The target is 3-hydroxylacyl-ACP dehydratase from a Gammaproteobacteria bacterium.

Target sequence: MKLDRNAICELIPHAGTMCLLDGVETWDENRIICTARTHYSPDNPLRSARGVPAITALEYGAQAMAVHGGLRARIQRRCISNGYLAAVHDARFHIDRLDLVQQPLIIDAVRLISSDMNQIYQIEIRATKLSIAEARLTIINLLELER

Starting minibinder sequence: MAKRTIRIFDDERLRELFSKFVKGGYSDESYDELEEYFKKHKLPELAEALRLARKNGAHSTLDFLIFYLRNKEDVRGEDLDIEFFPNEYDDEEE

Here is the predicted structure of the unmutated complex.
């Protein structure tokens, strides 16, 4: 059930410093819990002059979803289907900067809906007892007809 | 308290071009076409986001758009919706 960073980076296309997650703590068909410490790394590619802004928590959530999709596809012996983020709804951010949180992030992603056409996840990000962000993400699955 | 909605692609031609970019797999040709469009239409923030995404090997809609979104206003305490591609699951909720 647990995966390390190397296993995560093999499941998703993100490479090098853009692979933001450090581990999978647990997962099942409808939920994955990941960890990360990259938010306070000087090499974080999302870092700007103002640090790592809280809105970048959405990228952490999206990568957790991608890992969950890859793990589910592996169990079903299927290829990972391509998809794109169509919308974020009800996103709330309770801090200004991720890089000031000196504790590991916990990324908790729950799959609410999954069909041939789309997937919807509820994302919750926290550190210890600090709630950092939540959002609902809608992914549109790309069909075999790529044009 | 305050609900805020960010709509990334309200322009139908930009939306179609970006959709082809995403569905076309982020080819060098697609990057070049988008960069030219953004520069021609004086969209420097999107052009810079595209440059950073290309440098970091974007593989999803959010991988590109996060470089644009990270420069937005402080979002702390807001109730935020972000629409990259409007469709049936948009704001038509009861």
């Amino acid at each position: 059930m647990k995966l390390d960073r190397n296993a995560i980076c093999e499941l998703i296309p993100h490479a090098g410093t853009m692979c933001l997650l450090d581990g999978v703590e647990t997962w099942d068909e409808n939920r994955i819990i990941c960890t990360a410490r990259t938010h306070y790394s000087p090499d974080n590619p999302l870092r700007s002059a103002r640090g790592v802004p809280a809105i970048t928590a959405l990228e952490y959530g999206a990568q957790a979803m991608a890992v969950h999709g890859g793990l589910r596809a592996r169990i079903q012996r299927r290829c990972i289907s391509n998809g794109y983020l169509a919308a974020v709804h009800d996103a709330r951010f309770h801090i200004d900067r991720l890089d000031l949180v000196q504790q590991p992030l916990i990324i908790d992603a729950v799959r609410l809906i999954s069909s041939d056409m789309n997937q919807i996840y509820q994302i919750e990000i926290r550190a210890t007892k600090l709630s950092i962000a939540e959002a609902r993400l809608t992914i549109i699955n790309l069909l075999e007809l790529e044009r | 308290m305050a609900k805020r909605t960010i709509r990334i692609f309200d322009d139908e031609r930009l939306r179609e071009l970006f959709s082809k970019f995403v569905k076309g797999g982020y080819s060098d040709e697609s990057y070049d076409e988008l960069e030219e469009y953004f520069k021609k239409h004086k969209l420097p923030e999107l052009a810079e986001a595209l440059r950073l995404a290309r440098k970091n090997g974007a593989h999803s809609t959010l991988d590109f758009l996060i470089f644009y979104l990270r420069n937005k206003e402080d979002v702390r305490g807001e109730d935020l919706d972000i629409e990259f591609f409007p469709n049936e699951y948009d704001d038509e909720e009861e």

All structures and binding outcomes here are computed predictions, not measurements.

The first variant carries I66H and Y89I. The binder's Ile66, in helix 4, rests against target Leu46, Thr56 and Glu59, and its loop residue Tyr89 against target Ala86, Thr138 and Ile140. This mutant should bind less avidly than the parent sequence, here the starting design. His66 adds hydrogen bonds to target Glu59, but Ile89 only grazes Ile140. Burying a polar ring or losing the tyrosine's packing may outweigh the new bonds.

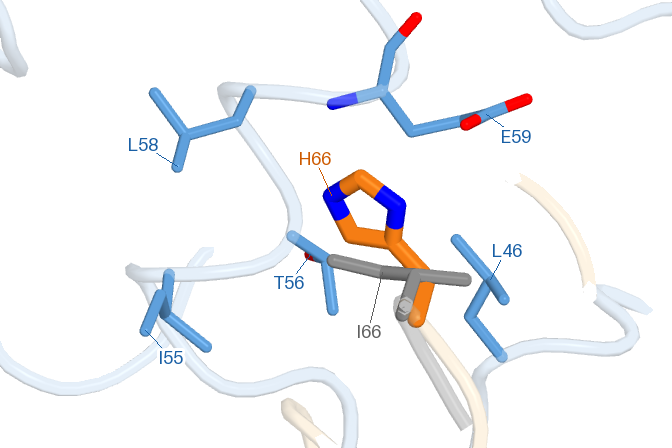
I66H beside target Leu46, Ile55, Thr56, Leu58 and Glu59, with the old side chain gray, the new one orange and target residues blue. Dashes in these pictures mark polar contacts in a single prediction; the text counts only contacts that most of the models share.

Next come F85R and E93Q, both in binder loops. Phe85 lies against target Tyr84 and shares a backbone hydrogen bond with Ala86, while Glu93 has no lasting contact. The interface is likely equal to that of the parent sequence, which is retained. Arg85 merely brushes target Ala86 and Gln93 stays free, suggesting that the phenylalanine contributes little.

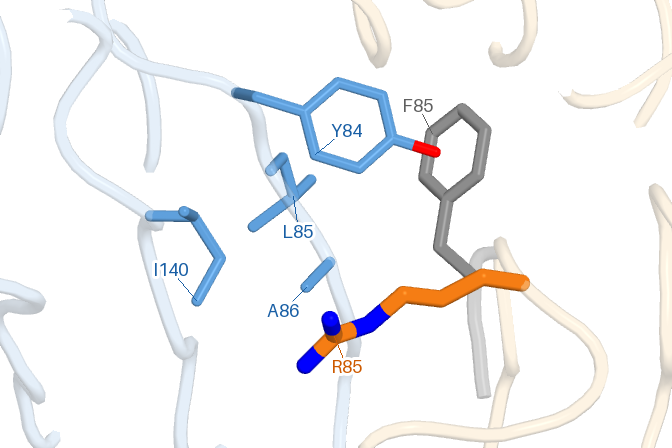
F85R with target Tyr84, Leu85, Ala86 and Ile140.

F67A and L80V shorten two hydrophobic binder side chains. Phe67, in helix 4, meets target Met18 and Leu46; Leu80, in strand 2, touches target Ala91 and bonds through its backbone to Asp90 and Ala91. The variant is predicted to perform worse than the parent sequence. Ala67 loses both contacts, while Val80 keeps only the backbone bonds. Lost hydrophobic packing is the likely cost.

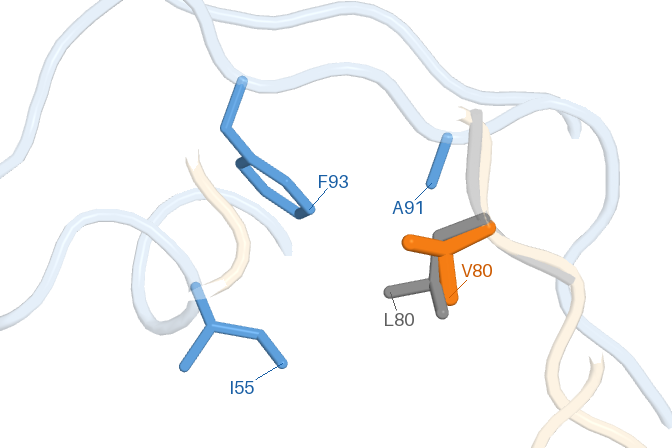
L80V with target Ile55, Ala91 and Phe93.

T61S and D74V alter the binder's Thr61, which sits in helix 4 against target Leu85, and Asp74, a loop residue near the like-charged target Asp96. This variant is a stronger predicted binder and becomes the parent sequence. Ser61 hydrogen bonds to the backbone of target Leu85, and Val74 takes over target Ile55 and Phe93 from the binder's Val75. The new bond and relief of charge repulsion could each help, but are not tested separately.

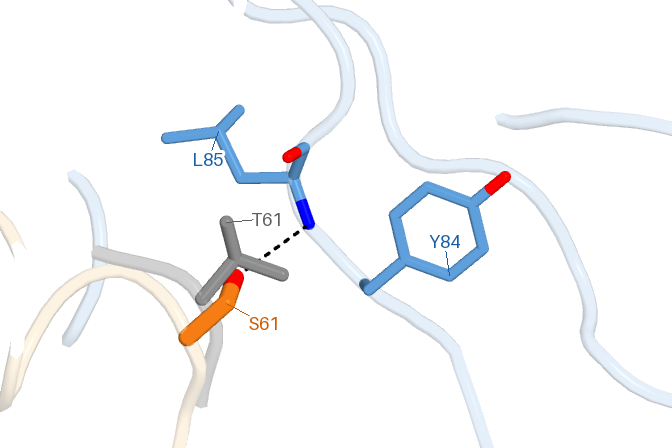
T61S with target Tyr84 and Leu85.

L69R and D81S follow. The binder's Leu69, in helix 4, skims target Ile55; its Asp81, in strand 2, touches target His89 and bonds to the backbone of Asp90 despite their like charges. The mutant should bind less avidly than the parent sequence. Arg69 finds no stable partner, Ser81 keeps only His89, and the salt bridge from binder Lys3 to target Asp90 disappears. These losses may outweigh the removal of a repulsion.

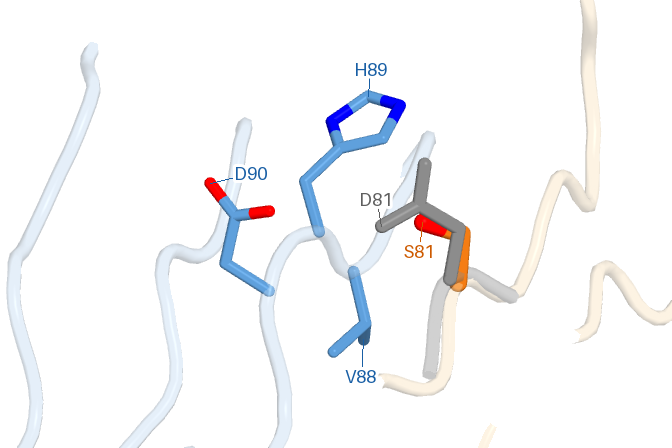
D81S with target Val88, His89 and Asp90.

G57N and R76P fall in binder loops. Gly57 makes no steady contact, whereas Arg76 lies along target His94 and Ile95 and forms a salt bridge with Asp96. The interface is likely as good as that of the parent sequence, which stays. Asn57 makes no contact either, and Pro76 keeps only Ile95. The salt bridge seems dispensable, as is common where water competes for charged groups.

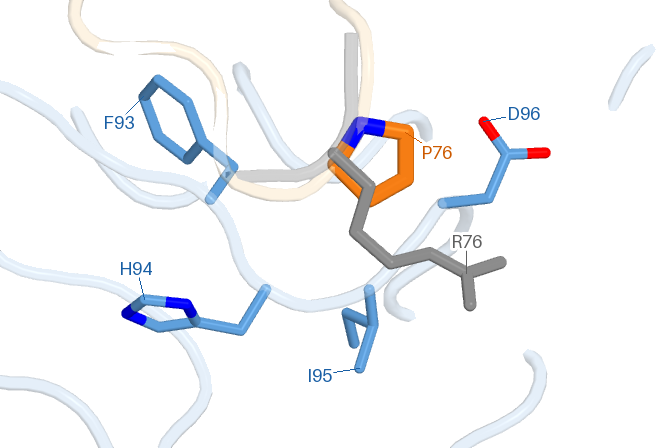
R76P with target Phe93, His94, Ile95 and Asp96.

H59T and E94K change the binder's His59, a loop residue touching target Pro13, and Glu94, its unengaged C-terminal residue. The variant is expected to perform on par with the parent sequence and is not adopted. Thr59 still reaches Pro13 and Lys94 remains free, so that contact apparently needs no ring.

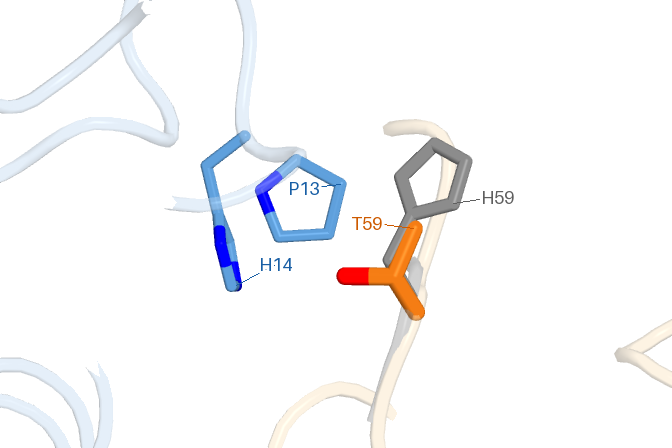
H59T with target Pro13 and His14.

L62N and R70T both lie in the binder's helix 4. Leu62 nestles against target Leu58 and Leu85; Arg70 touches target Leu46 and Pro53 and bonds to the backbones of Leu46 and Arg47. This variant is a weaker predicted binder than the parent sequence. Asn62 gains a bond to the Leu85 backbone but loses Leu58, and Thr70 makes only glancing contacts. An amide may suit the space between two leucines poorly, though either change could contribute.

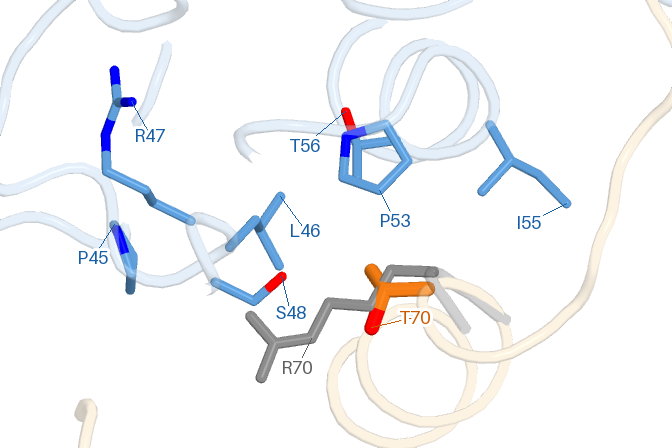
R70T with target Pro45, Leu46, Arg47, Ser48, Pro53, Ile55 and Thr56.

I66L and F67H change neighbors on the same binder helix. Ile66 contacts target Leu46, Thr56 and Glu59, and Phe67 covers target Met18, Pro45 and Leu46. The mutant should bind less avidly than the parent sequence. Leu66 trades Leu46 and Thr56 for Leu58, and His67 hardly engages the phenylalanine's partners. This patch seems sensitive to side-chain shape, polarity or both.

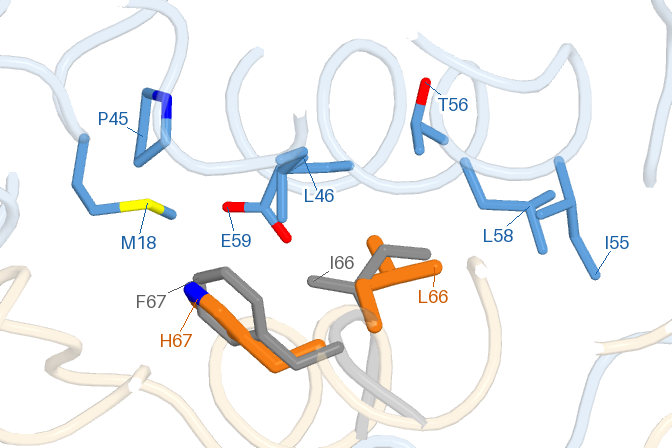
I66L and F67H with target Met18, Pro45, Leu46, Ile55, Thr56, Leu58 and Glu59.

S19I and F84V affect the binder's Ser19, which has no regular contact from helix 1, and its loop residue Phe84, which spans target Leu85 through Val88 and shares a backbone bond with Ala86. The interface is likely better, and both changes enter the parent sequence. Ile19 now meets target Tyr84, as does binder Ser61, while Val84 retains Leu85, Ala86 and the backbone bond. Fuller burial of the tyrosine may explain the gain, although the smaller valine could also fit better.

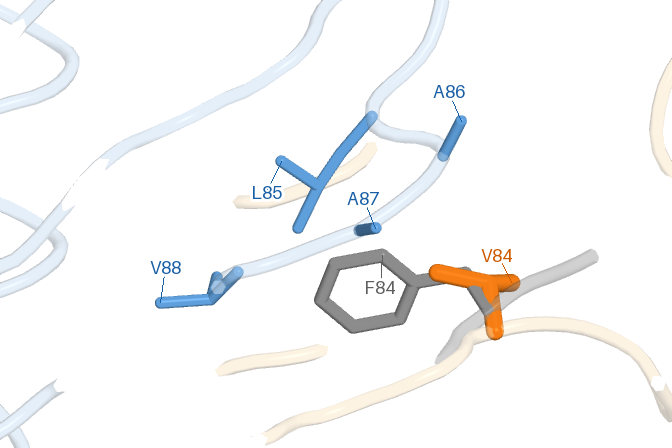
F84V with target Leu85, Ala86, Ala87 and Val88.

In H59M and N71Q, the binder residues replaced are His59, against target Pro13, and Asn71, which grazes target Arg50 from helix 4. The variant is predicted to perform on par with the parent sequence, which is kept. Both new side chains reproduce the old contacts, consistent with the unchanged outcome.

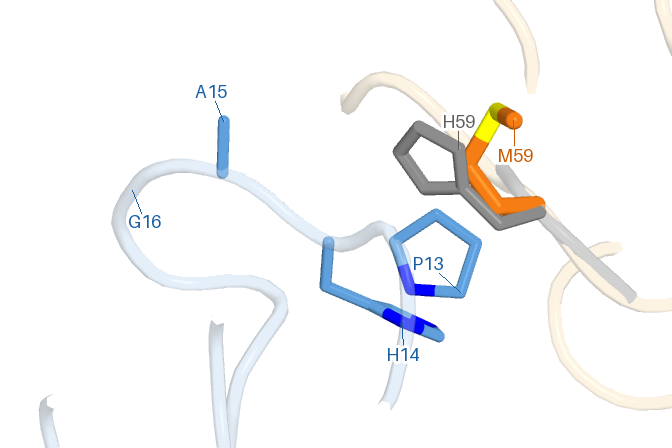
H59M with target Pro13, His14, Ala15 and Gly16.

V22L and A53I enlarge the binder's Val22, which touches target Leu142 from helix 1, and Ala53, which has no stable contact from helix 3. This variant is a weaker predicted binder than the parent sequence. Leu22 adds target Tyr84, Ile53 brushes Met18, and binder Lys23 gains a salt bridge to target Glu146. These added contacts do not explain the decline.

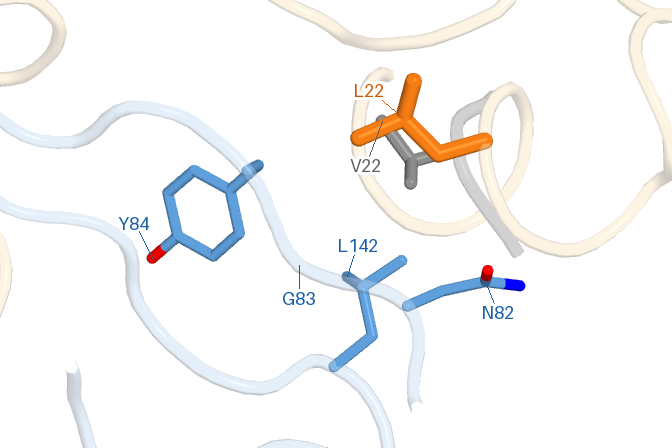
V22L with target Asn82, Gly83, Tyr84 and Leu142.

D79L is paired with L80V. The binder's loop residue Asp79 forms a salt bridge with target Arg92 but sits near Asp90; Leu80 touches target Ala91 and bonds to the Asp90 and Ala91 backbones. The mutant should bind just as the parent sequence does, and is set aside. Leu79 leans on Asp90 and Arg92, perhaps shedding attraction and repulsion in equal measure, and Val80 preserves the backbone bonds. Tolerance of L80V here points toward F67A as the earlier liability.

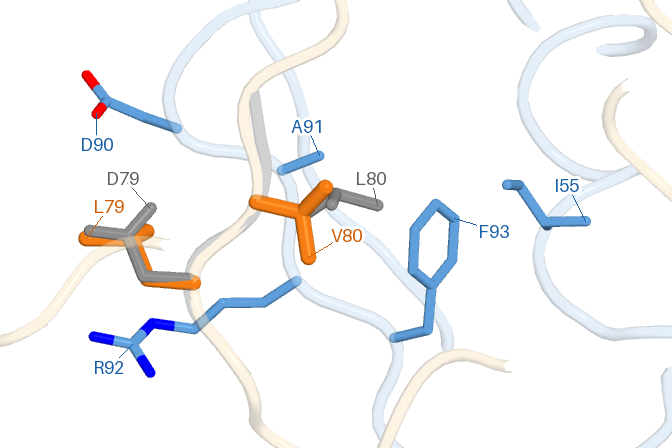
L80V and D79L with target Ile55, Asp90, Ala91, Arg92 and Phe93.

H59L and S61V replace the binder's His59, beside target Pro13, and Ser61, which touches target Tyr84 and bonds to the Leu85 backbone. The interface is likely worse than that of the parent sequence. Leu59 keeps Pro13 and Val61 keeps Tyr84, but valine has no hydroxyl for the hydrogen bond. Since position 59 accepts other side chains, that lost bond is the more plausible cause.

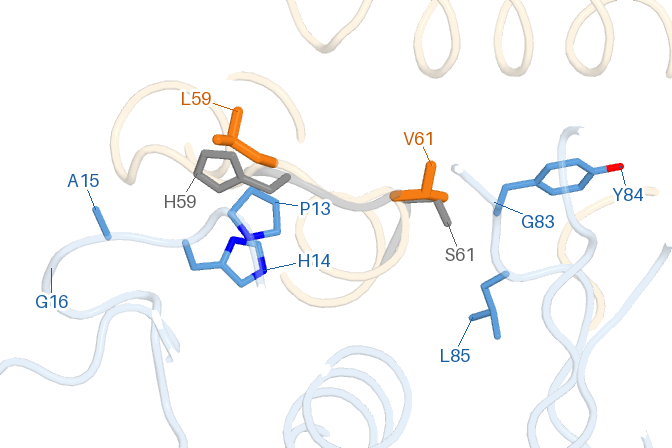
H59L and S61V with target Pro13, His14, Ala15, Gly16, Gly83, Tyr84 and Leu85.

V22A and L69Y alter the binder's Val22, against target Leu142, and Leu69, in light contact with target Ile55. The variant is predicted to perform far worse than the parent sequence. Ala22 scarcely reaches the target. Tyr69 settles onto Ile55, but binder Arg70 and Gly77 lose hydrogen bonds to target Leu46 and Arg92, respectively. The ring may disturb its neighbors while the alanine leaves a gap.

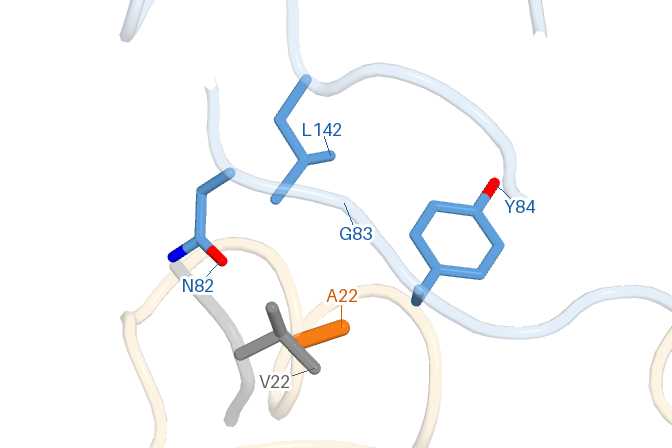
V22A with target Asn82, Gly83, Tyr84 and Leu142.

H59R and R70I change the binder's His59, on target Pro13, and Arg70, which touches target Leu46 and bonds to the Leu46 and Arg47 backbones. In predicted binding, this variant is no different from the parent sequence, which stands. Arg59 keeps Pro13, Ile70 makes only faint contacts, and binder Leu69 closes onto target Ile55. The hydrogen bonds of Arg70 thus appear expendable, casting more suspicion on L62N in the earlier pair.

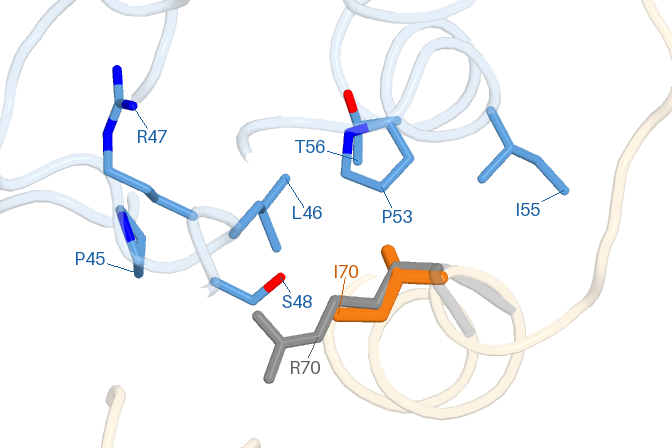
R70I with target Pro45, Leu46, Arg47, Ser48, Pro53, Ile55 and Thr56.

N56D and L69A involve the binder's Asn56, which meets target Pro45 from helix 3, and Leu69, at the edge of target Ile55. The mutant should bind less avidly than the parent sequence. Asp56 only skims target His14, Gly16 and Thr17, and Ala69 loses contact. The binder shifts, with Ser61 bonding to target Glu59 instead of Leu85. Either the new charge or the lost bulk might unsettle it.

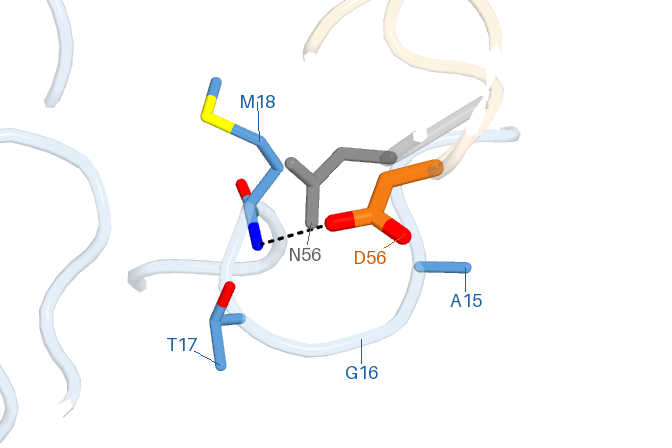
N56D with target Ala15, Gly16, Thr17 and Met18, with the old binder overlaid on the new pose.

I66W and L69F place aromatic rings in the binder's helix 4, where Ile66 touches target Thr56 and Glu59 and Leu69 grazes Ile55. The interface is likely far worse than that of the parent sequence. Trp66 reaches target Leu58 and Leu85 and bonds to Glu59, and Phe69 meets Ile55. However, binder Leu62 loses Leu58, and Arg70 and Gly77 lose the same bonds as in the L69Y variant, which suggests crowding.

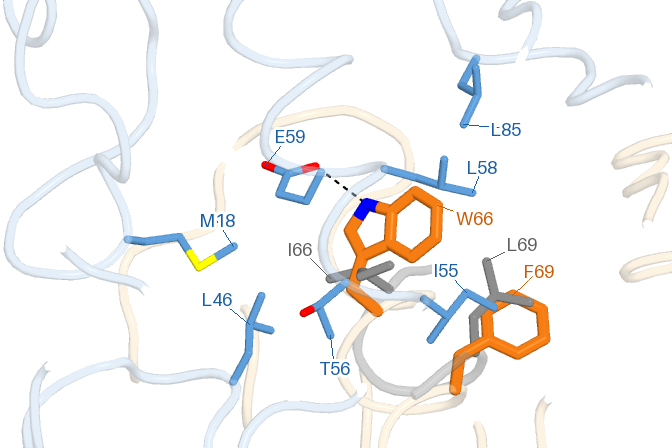
I66W and L69F with target Met18, Leu46, Ile55, Thr56, Leu58, Glu59 and Leu85.

The best design carries S19I, T61S, D74V and F84V. It is predicted to bind far better than the starting design, with a confidently modelled interface.

Final sequence: MAKRTIRIFDDERLRELFIKFVKGGYSDESYDELEEYFKKHKLPELAEALRLARKNGAHSSLDFLIFYLRNKEVVRGEDLDIEVFPNEYDDEEE

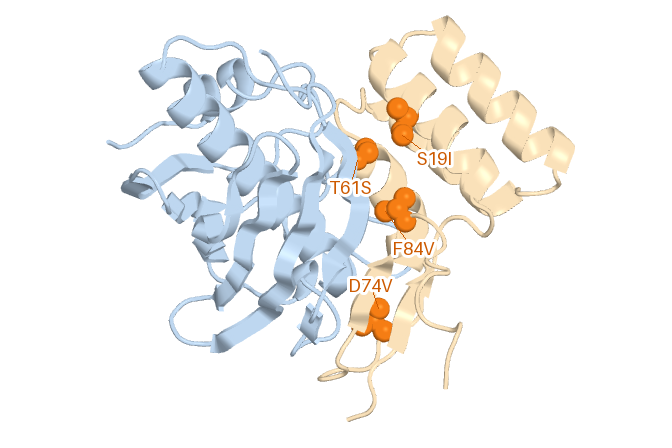
The final complex, with the target pale blue, the binder pale orange and side chains that differ from the start as orange spheres.

For this target, the predictions favor a closely fitted hydrophobic helix beside a segment that pairs, backbone to backbone, with target Ala86 through Phe93. Because changes come in pairs, individual preferences are inferences. On the binder's helix 4, they favor Leu62 against target Leu58 and Leu85, Ile66 against Thr56 and Glu59, Phe67 over Met18, Pro45 and Leu46, leucine at 69, and a small hydroxyl side chain, Ser61, bonded to the target Leu85 backbone. Elsewhere they favor aliphatic binder residues: Ile19 on target Tyr84, Val22 on Leu142, Val74 on Ile55 and Phe93, and Val84 on Leu85 and Ala86.

Binder position 59 looks permissive, and positions 70, 76, 79, 80 and 85 each accept a replacement without predicted loss. The predictions argue against large rings at binder positions 66 and 69, polar residues at 62, 66 and 67, shortening Phe67, resizing Val22, removing the hydroxyl at 61, and an acid at 74 near target Asp96. Added contacts appear to help only when the rest of the interface can accommodate them.